Researcher: The target is IscA, an iron-binding protein of Fe-S cluster assembly from Actinomycetes. The site spans several strands, their neighbouring loops and part of a helix, and the binder is a nanobody.

Target sequence: MLTIEPAAARAIVDLVASEGAAPEGGLRVQALAGSSPEQPMVTVSVSPSATEIDTVFVDEDTAARVFVDQATADVVDGRTLSLEEREPPRFAVR

Starting nanobody: QVQLQESGGGLVQAGGSLRLSCAASGSLFGVLAMGWYRQAPGKQRELVAAIPYYLVDAYANSVKGRFTISRDNAANTVYLQMNSLKPEDTAVYYCNVLKLLRDPDRYDYWGQGTQVTVSS

In silico complex, binder last:
């Protein structure tokens, strides 16, 4: 299970809308080669829809969506998707 | 297609610093998620640092706190600042597009790399 923090959920909705992927789009999180549950390393992108094999996490307050494949689901299980208040703001998996 | 050239390697004493550069040519540099990899003799190539597009930079546990990845899109260049170098950091360092766990052979094009040698 991947937890989506409120700030990250709002940022996902905004990013999806700015990329023209609303309302069914979401943030795709993909594990990098060499990552593991002990050392999760990921990249993110905007995707206009989930695929049939995706696990979809939905934030109940915002309807923000996060799409992961099975390999990524195993890597990020028990982790939290957060937004770091940097310039510019950036996502983190903790 | 993006072409990548690594530079900045050399011989340095343990505890020293080096800054690697990855110069890119081609139209897609600013949208690509990039990383630094290294390969020591007799070992598999491993991801050392990653600079994704919308995500905080990521590091292998062995280099956290010592290495910093950065990007200058105007110069089409990715950097790796390596501080507090150890002999076990000795390797050829390569930059490339980030390789996904599920599809690791996508964009399997590697440059010559740049040799980093850390003496004790």
């Amino acid at each position: 299970m991947l937890t989506i923090e409120p700030a990250a959920a709002r940022a996902i909705v905004d990013l999806v809308a700015s990329e023209g992927a609303a309302p069914e789009g979401g943030l795709r999180v993909q594990a990098l080669a060499g990552s593991s549950p002990e050392q999760p390393m990921v990249t993110v992108s905007v995707s206009p829809s989930a695929t049939e094999i995706d696990t979809v996490f939905v934030d109940e307050d915002t309807a923000a969506r996060v799409f992961v494949d099975q390999a990524t689901a195993d890597v990020v299980d028990g982790r939290t998707l957060s937004l770091e208040e940097r310039e510019p703001p950036r996502f983190a998996v903790r | 297609q993006v072409q990548l050239q690594e530079s900045g390697g050399g011989l340095v004493q343990a505890g020293g610093s080096l800054r690697l550069s990855c110069a890119a040519s081609g139209s897609l540099f600013g949208v690509l998620a990039m990383g630094w990899y290294r390969q020591a003799p007799g070992k598999q190539r491993e991801l050392v640092a990653a600079i994704p597009y919308y995500l905080v930079d990521a590091y292998a546990n062995s280099v956290k706190g010592r290495f910093t990845i950065s990007r200058d899109n105007a110069a089409n260049t990715v950097y790796l600042q390596m501080n507090s170098l150890k002999p076990e950091d000795t390797a050829v360092y390569y930059c490339n597009v980030l390789k996904l766990l599920r599809d690791p052979d996508r964009y399997d094009y590697w440059g010559q790399g740049t040799q980093v040698t850390v003496s004790s």

How do they meet?

Modeller: All structures and binding effects here are computed, not measured. Numbering is sequential along each chain, without an antibody scheme. In the binder's CDR2 loop, Tyr54 and Val56 form backbone hydrogen bonds with target Phe91, while Leu55 lies against a largely hydrophobic patch. Framework Leu47 meets target Leu32 and Met41, and CDR3 runs alongside target Gln30 to Ala33. Each mutant is built on and compared with the baseline, the best design so far.

Researcher: What does Phe29→Ser do in the binder's CDR1?

Modeller: Phe29 has no stable target contact. Computed binding goes up sharply, and this mutant becomes the baseline. Ser29 makes no stable contact either, so the effect is probably indirect. Binder Asp103 gains a salt bridge with target Arg28 and binder Tyr37 a hydrogen bond to target Ala33, while binder Asp57 loses its salt bridge with target Arg90.

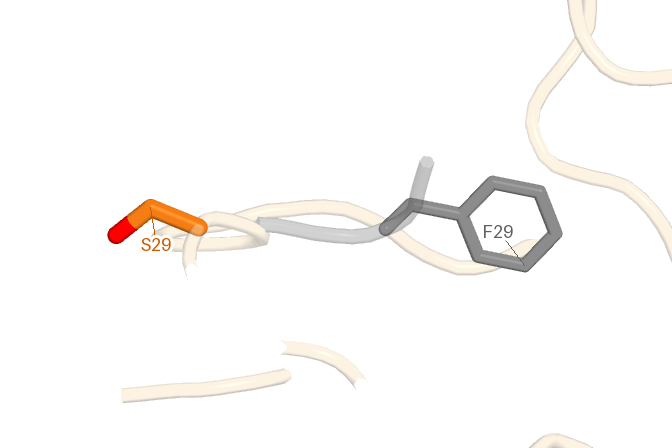
Phe29→Ser, with the old side chain gray and the new orange; target residues, blue in other close-ups, are too distant to draw. The close-ups each come from a single predicted structure, whose polar contacts are dashed; the discussion ignores those that don't recur across predictions.

Researcher: And Pro104→Arg in CDR3?

Modeller: Pro104 rests against target Arg28 and Thr51, and its backbone hydrogen-bonds to Gln30. Predicted binding is much weaker. Arginine retains only Thr51, probably losing proline's loop constraint while bringing positive charge near target Arg28.

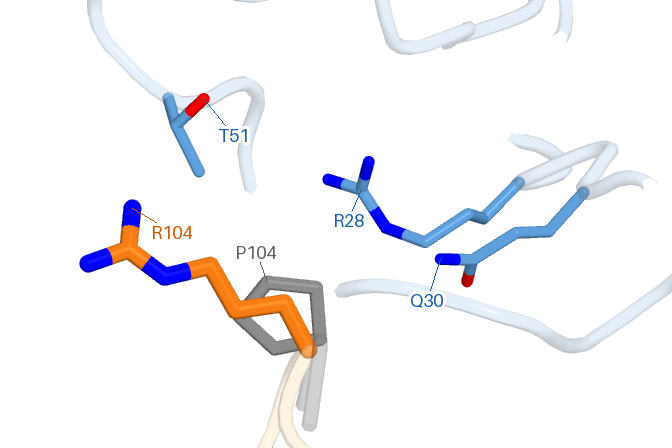
Pro104→Arg beside target Arg28, Gln30 and Thr51.

Researcher: What about Tyr54→Arg in CDR2?

Modeller: Tyr54 touches target Leu15 and Val44, and hydrogen-bonds to Glu19 and the Phe91 backbone. The mutant badly underperforms in silico. No reliable binding arrangement emerges, so there are no new contacts to explain why.

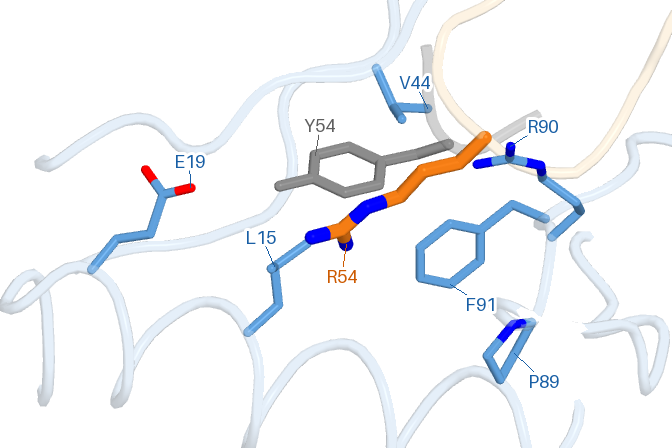
Tyr54→Arg overlaid on the baseline pose, with target Leu15, Glu19, Val44 and Phe91.

Researcher: How does Tyr107→Glu in CDR3 fare?

Modeller: Tyr107 has no persistent partner on the target. The modelled interface deteriorates markedly. Glutamate finds no partner either, but contacts shift elsewhere: CDR3 gains some, while framework Tyr37 and Asn61 lose hydrogen bonds to target Ala33 and Gln39. The cause is unclear.

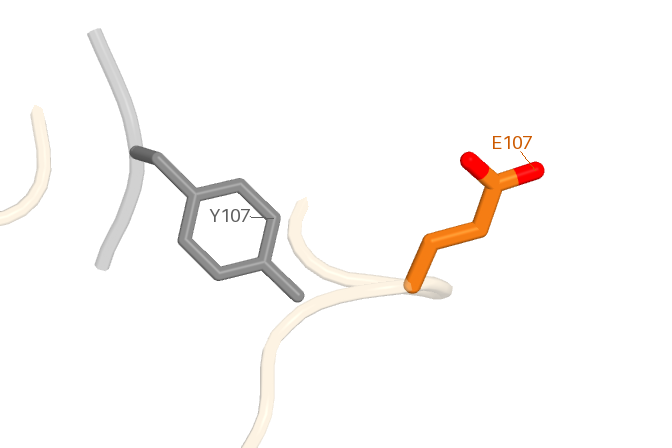
Tyr107→Glu, with no target residue near enough to draw.

Researcher: What happens with Asp103→Tyr in the same loop?

Modeller: Asp103 forms a salt bridge with target Arg28 and a hydrogen bond with Ser47. Computed binding goes down. Tyrosine hydrogen-bonds to target Arg28 and touches Thr51, but neighbouring binder Pro104 loses contacts. A neutral ring seems a poor replacement for the charge pair.

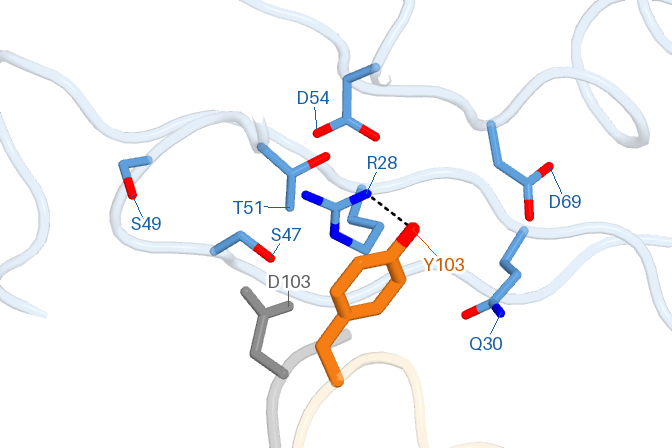
Asp103→Tyr among target Arg28, Gln30, Ser47 and Thr51.

Researcher: And Leu98→Val, near the start of CDR3?

Modeller: Leu98 only grazes target Leu32 and Thr43. This substitution is predicted to boost binding and joins the baseline. Valine just brushes target Leu32, while binder Val56 gains contact with target Arg86. The shorter, β-branched side chain may settle the loop's base, though its own contacts explain little.

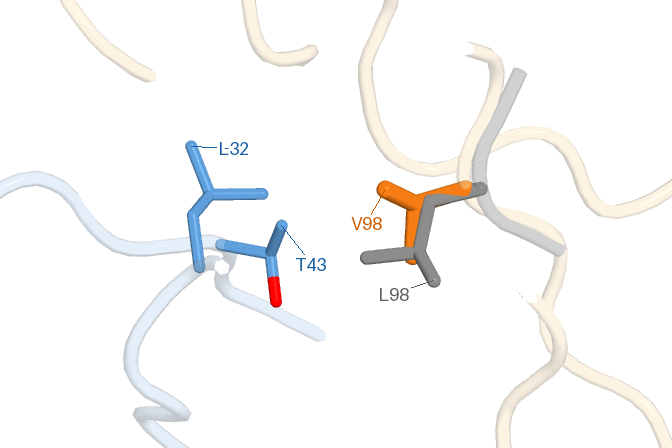
Leu98→Val near target Leu32 and Thr43.

Researcher: What does Asp103→His do?

Modeller: The aspartate still pairs with target Arg28 and hydrogen-bonds to Ser47. With histidine, predicted binding is weaker. It bonds to the backbone of target Val46 and lies against Ser47 and Pro48, which apparently cannot make up for the missing salt bridge.

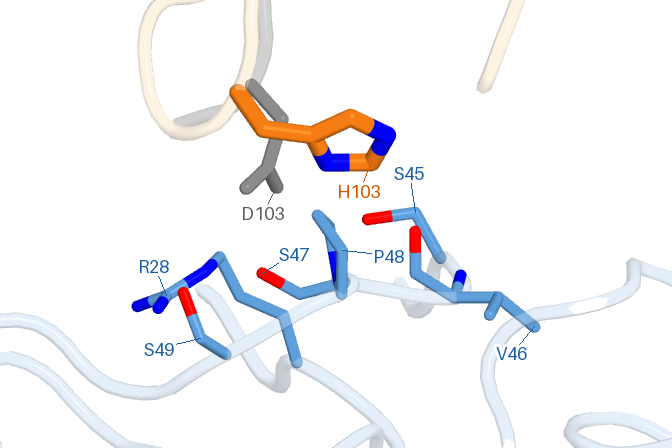
Asp103→His with target Arg28, Val46, Ser47 and Pro48.

Researcher: Suppose Leu55→Phe, Val56→Thr and Pro104→Asn come together?

Modeller: Leu55 covers target Val42, Thr43, Val44 and Phe91. Val56 touches target Glu84, Arg86 and Ala92, and Pro104 meets target Arg28 and Gln30. Computed binding goes down steeply. Phenylalanine reaches target Ala92 and Val93, threonine loses Glu84 and Arg86, and asparagine hydrogen-bonds to Arg28 and Ser47. Binder Asp103 loses its salt bridge, a plausible cost, but no single substitution can be blamed.

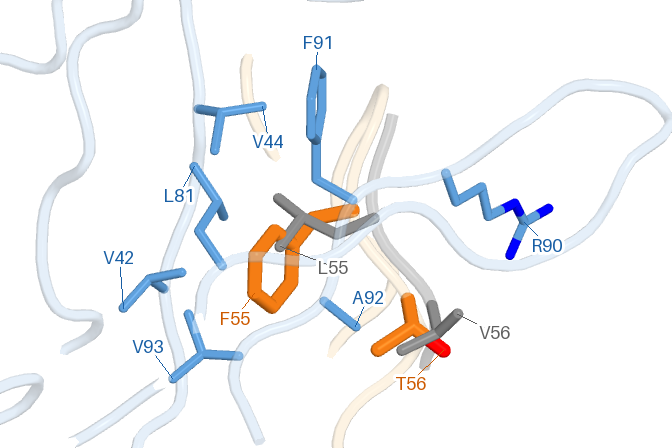
Leu55→Phe and Val56→Thr with target Val42, Val44, Phe91, Ala92 and Val93.

Researcher: How about Val56→Ile in CDR2?

Modeller: Val56 sits against target Glu84, Arg86 and Ala92, with a backbone bond to Phe91. Predicted binding is essentially unchanged, so valine stays. Isoleucine trades target Arg86 for Arg90 and keeps the rest, suggesting that the extra carbon fits but adds little.

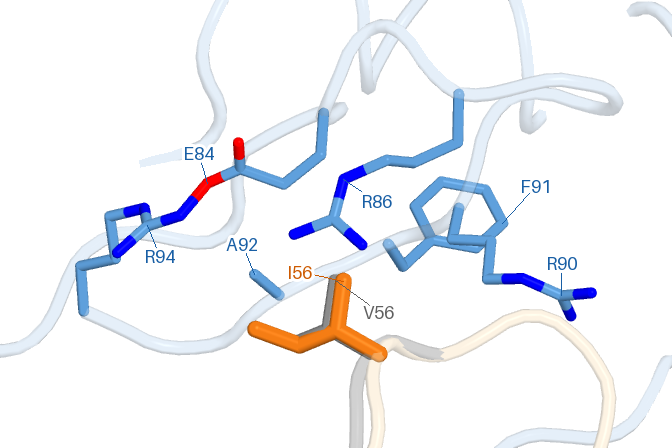
Val56→Ile beside target Glu84, Arg86, Arg90, Phe91 and Ala92.

Researcher: And Leu55→Phe by itself?

Modeller: Leu55 lies across target Val42 to Val44 and Phe91. The mutant performs about equally in silico and is not carried forward. The ring gives up target Thr43 and adds Ala92 and Val93, so this patch appears to accept a larger hydrophobic group. Phenylalanine alone therefore does not account for the triple mutant's decline.

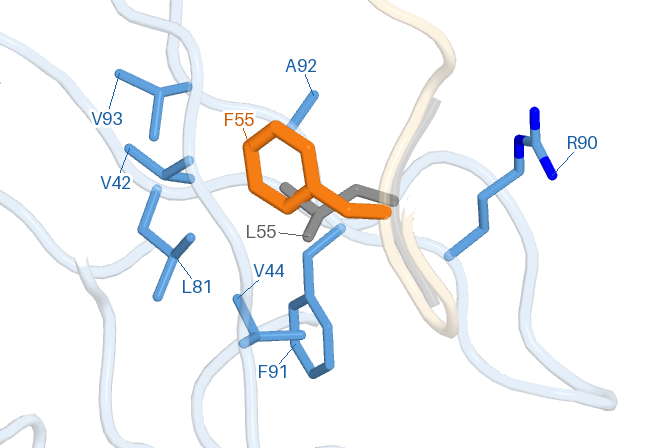
Leu55→Phe among target Val42, Val44, Phe91, Ala92 and Val93.

Researcher: What comes of combining Tyr54→Arg, Asp57→Pro and Tyr107→Glu?

Modeller: Here Tyr54 touches target Val44 and bonds to the Phe91 backbone, while binder Asp57 and Tyr107 lack stable contacts. The modelled interface improves, and all three substitutions enter the baseline. Arg54 keeps the backbone bond, leans on target Leu15 and forms a salt bridge with Glu19. Binder Pro57 and Glu107 make no lasting contact.

Arg54 and Glu107 each fare badly alone on an earlier baseline, so context matters. Proline might shape CDR2 to accommodate arginine, but nothing isolates its role, and binder Val98 is now present too.

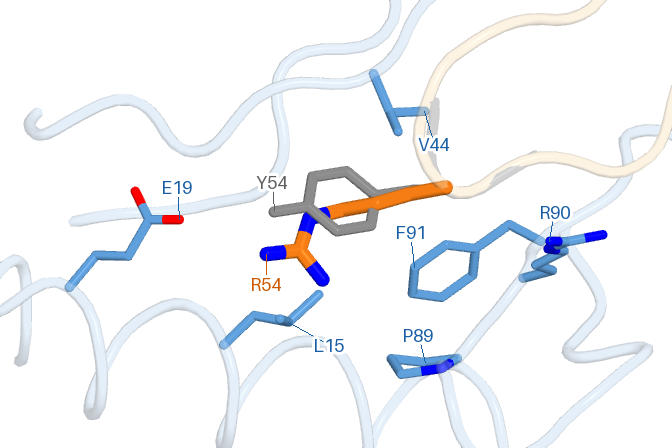
Tyr54→Arg with target Leu15, Glu19, Val44 and Phe91.

Researcher: What about Asp103→Glu?

Modeller: Asp103 again engages target Arg28 and Ser47. Computed binding holds about level, and aspartate stays. Glutamate preserves the salt bridge and moves its hydrogen bond to target Ser45. Taken with tyrosine and histidine, this suggests that negative charge matters more than exact length.

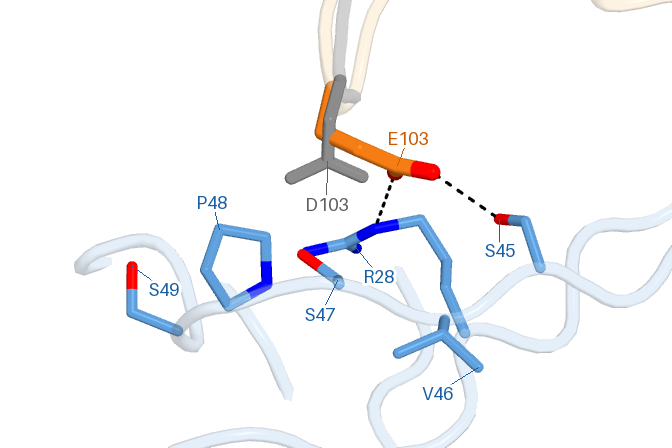
Asp103→Glu near target Arg28, Ser45 and Ser47.

Researcher: How does Arg106→Leu in CDR3 turn out?

Modeller: Arg106 hydrogen-bonds to target Gln30 and Ser45, while lying close to the like charge of Arg28. The substitution is predicted to diminish binding greatly. Leucine holds no stable target contact. Arginine's hydrogen bonds presumably outweigh any repulsion, and a hydrocarbon side chain cannot supply them.

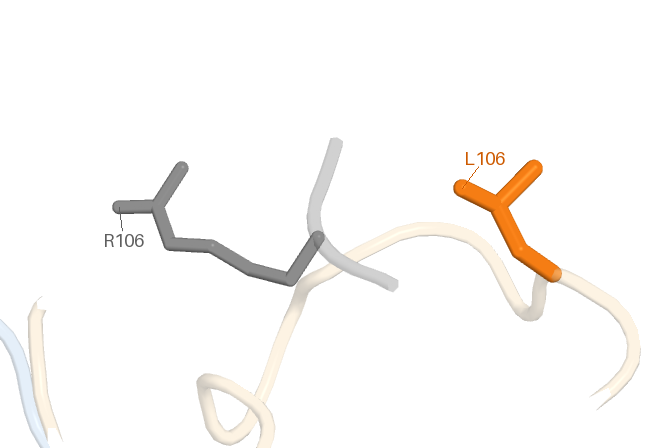
Arg106→Leu, with no target residue close enough to show.

Researcher: And Tyr59→Pro in CDR2, with Asp103→Thr and Pro104→Lys?

Modeller: Tyr59 skims target Met41, Asp103 bonds to target Arg28 and Ser47, and Pro104 rests on that same arginine. Predicted binding is far weaker. The Pro59 backbone hydrogen-bonds to target Gln39, Thr103 touches only target Pro48, and Lys104 lies against target Arg28 and Thr51. Removing an acid and adding a base beside that arginine probably hurts, although the three effects cannot be separated.

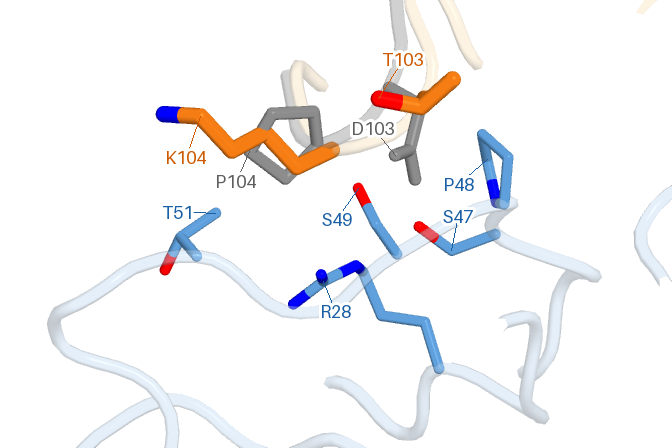
Asp103→Thr and Pro104→Lys with target Arg28, Ser47, Pro48 and Thr51.

Researcher: What does Arg54→Leu do?

Modeller: Arg54 touches target Leu15, pairs with Glu19 and bonds to the Phe91 backbone. The modelled interface is about as good as before, and arginine remains. Leucine loses the salt bridge, keeps the other contacts and adds target Pro89. Hydrophobic contact may compensate, or the salt bridge may contribute little.

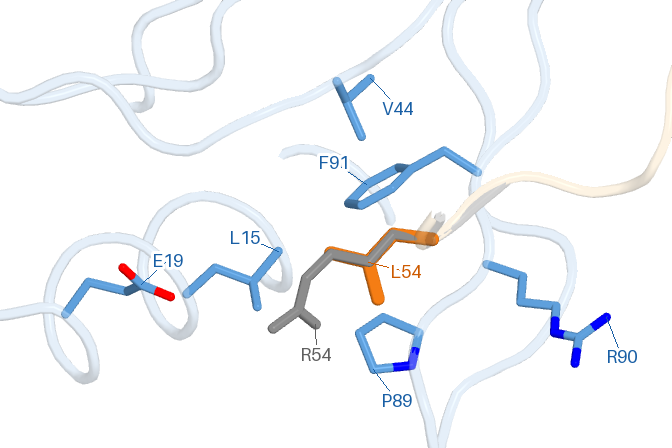
Arg54→Leu beside target Leu15, Glu19, Pro89 and Phe91.

Researcher: What about binder Leu32→Val in CDR1, Pro52→Leu in CDR2 and Asp103→Thr together?

Modeller: Binder Leu32 rests on target Thr43, Pro52 grazes target Val42 and Thr43, and Asp103 holds target Arg28 and Ser47. This mutant underperforms in silico. Val32 keeps its contact, Leu52 touches the target only lightly, and Thr103 hydrogen-bonds to both of aspartate's partners without a charge pair. Binder Arg54 also loses its salt bridge. Lost charge pairing may contribute, but no substitution is isolated.

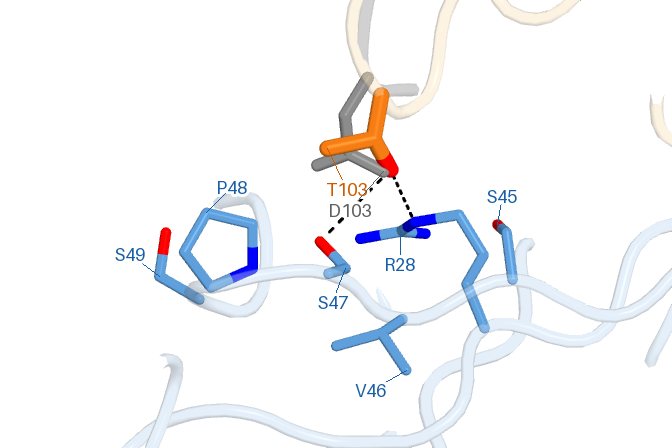
Asp103→Thr near target Arg28 and Ser47.

Researcher: And Leu55→Tyr?

Modeller: Leu55 still covers target Val42, Thr43, Val44 and Phe91. The modelled interface deteriorates severely. Tyrosine retains only Val44, the nanobody shifts, and binder Tyr37 loses its hold on target Ala33. Since phenylalanine is tolerated on an earlier baseline, the likely problem is placing a polar hydroxyl in a hydrophobic patch.

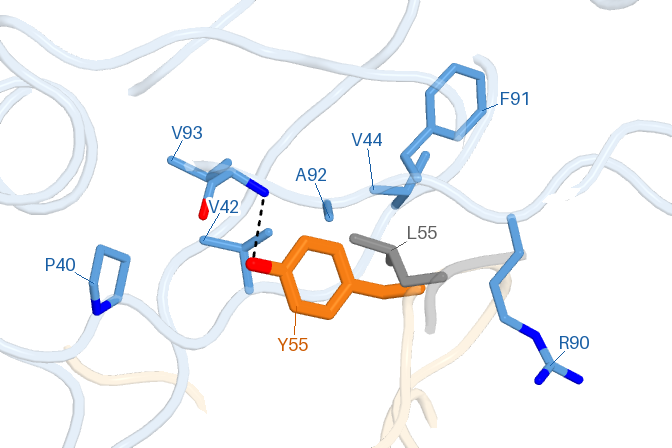
Leu55→Tyr among target Val42, Val44, Phe91 and Val93.

Researcher: Which design is best overall?

Modeller: The one carrying Phe29→Ser, Tyr54→Arg, Asp57→Pro, Leu98→Val and Tyr107→Glu. Its predicted binding is much stronger than the starting nanobody's, and its interface is modelled with confidence.

Final sequence: QVQLQESGGGLVQAGGSLRLSCAASGSLSGVLAMGWYRQAPGKQRELVAAIPYRLVPAYANSVKGRFTISRDNAANTVYLQMNSLKPEDTAVYYCNVVKLLRDPDREDYWGQGTQVTVSS

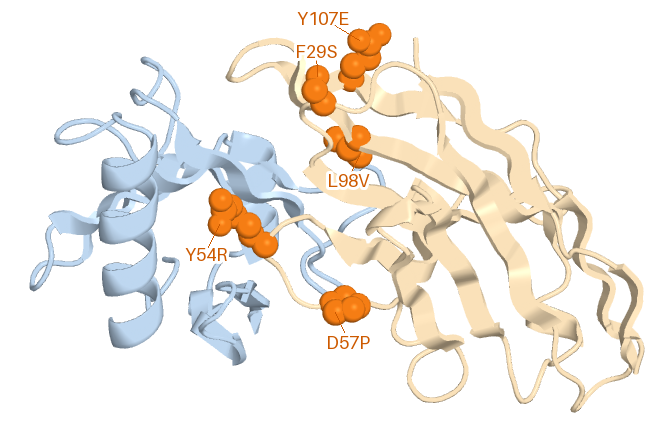
The whole final complex, with the target pale blue, the binder pale orange and side chains that differ from the start as orange spheres.

Researcher: What does this target want from a binder?

Modeller: The predictions favor a hydrophobic anchor in CDR2 and a polar one in CDR3. In CDR2, positions 54 and 56 make backbone bonds to target Phe91, and leucine or phenylalanine at 55 covers the patch around target Val42 and Val44. Position 56 accepts valine or isoleucine, and 54 accepts arginine or leucine in the final background.

In CDR3, they favor aspartate or glutamate at 103 to pair with target Arg28, proline at 104, and arginine at 106 to hydrogen-bond with target Gln30 and Ser45. Binder Leu32, Tyr37, Leu47, Ala58 and Asn61 complete the interface, though their individual importance is untested.

They disfavor tyrosine at 55, an uncharged residue at 103, a positive one at 104 and leucine at 106. Positions with little or no contact also count, with serine preferred at 29 and valine at 98. Arg54, Pro57 and Glu107 are best treated as a set, because the predicted effect of a substitution can depend on those around it.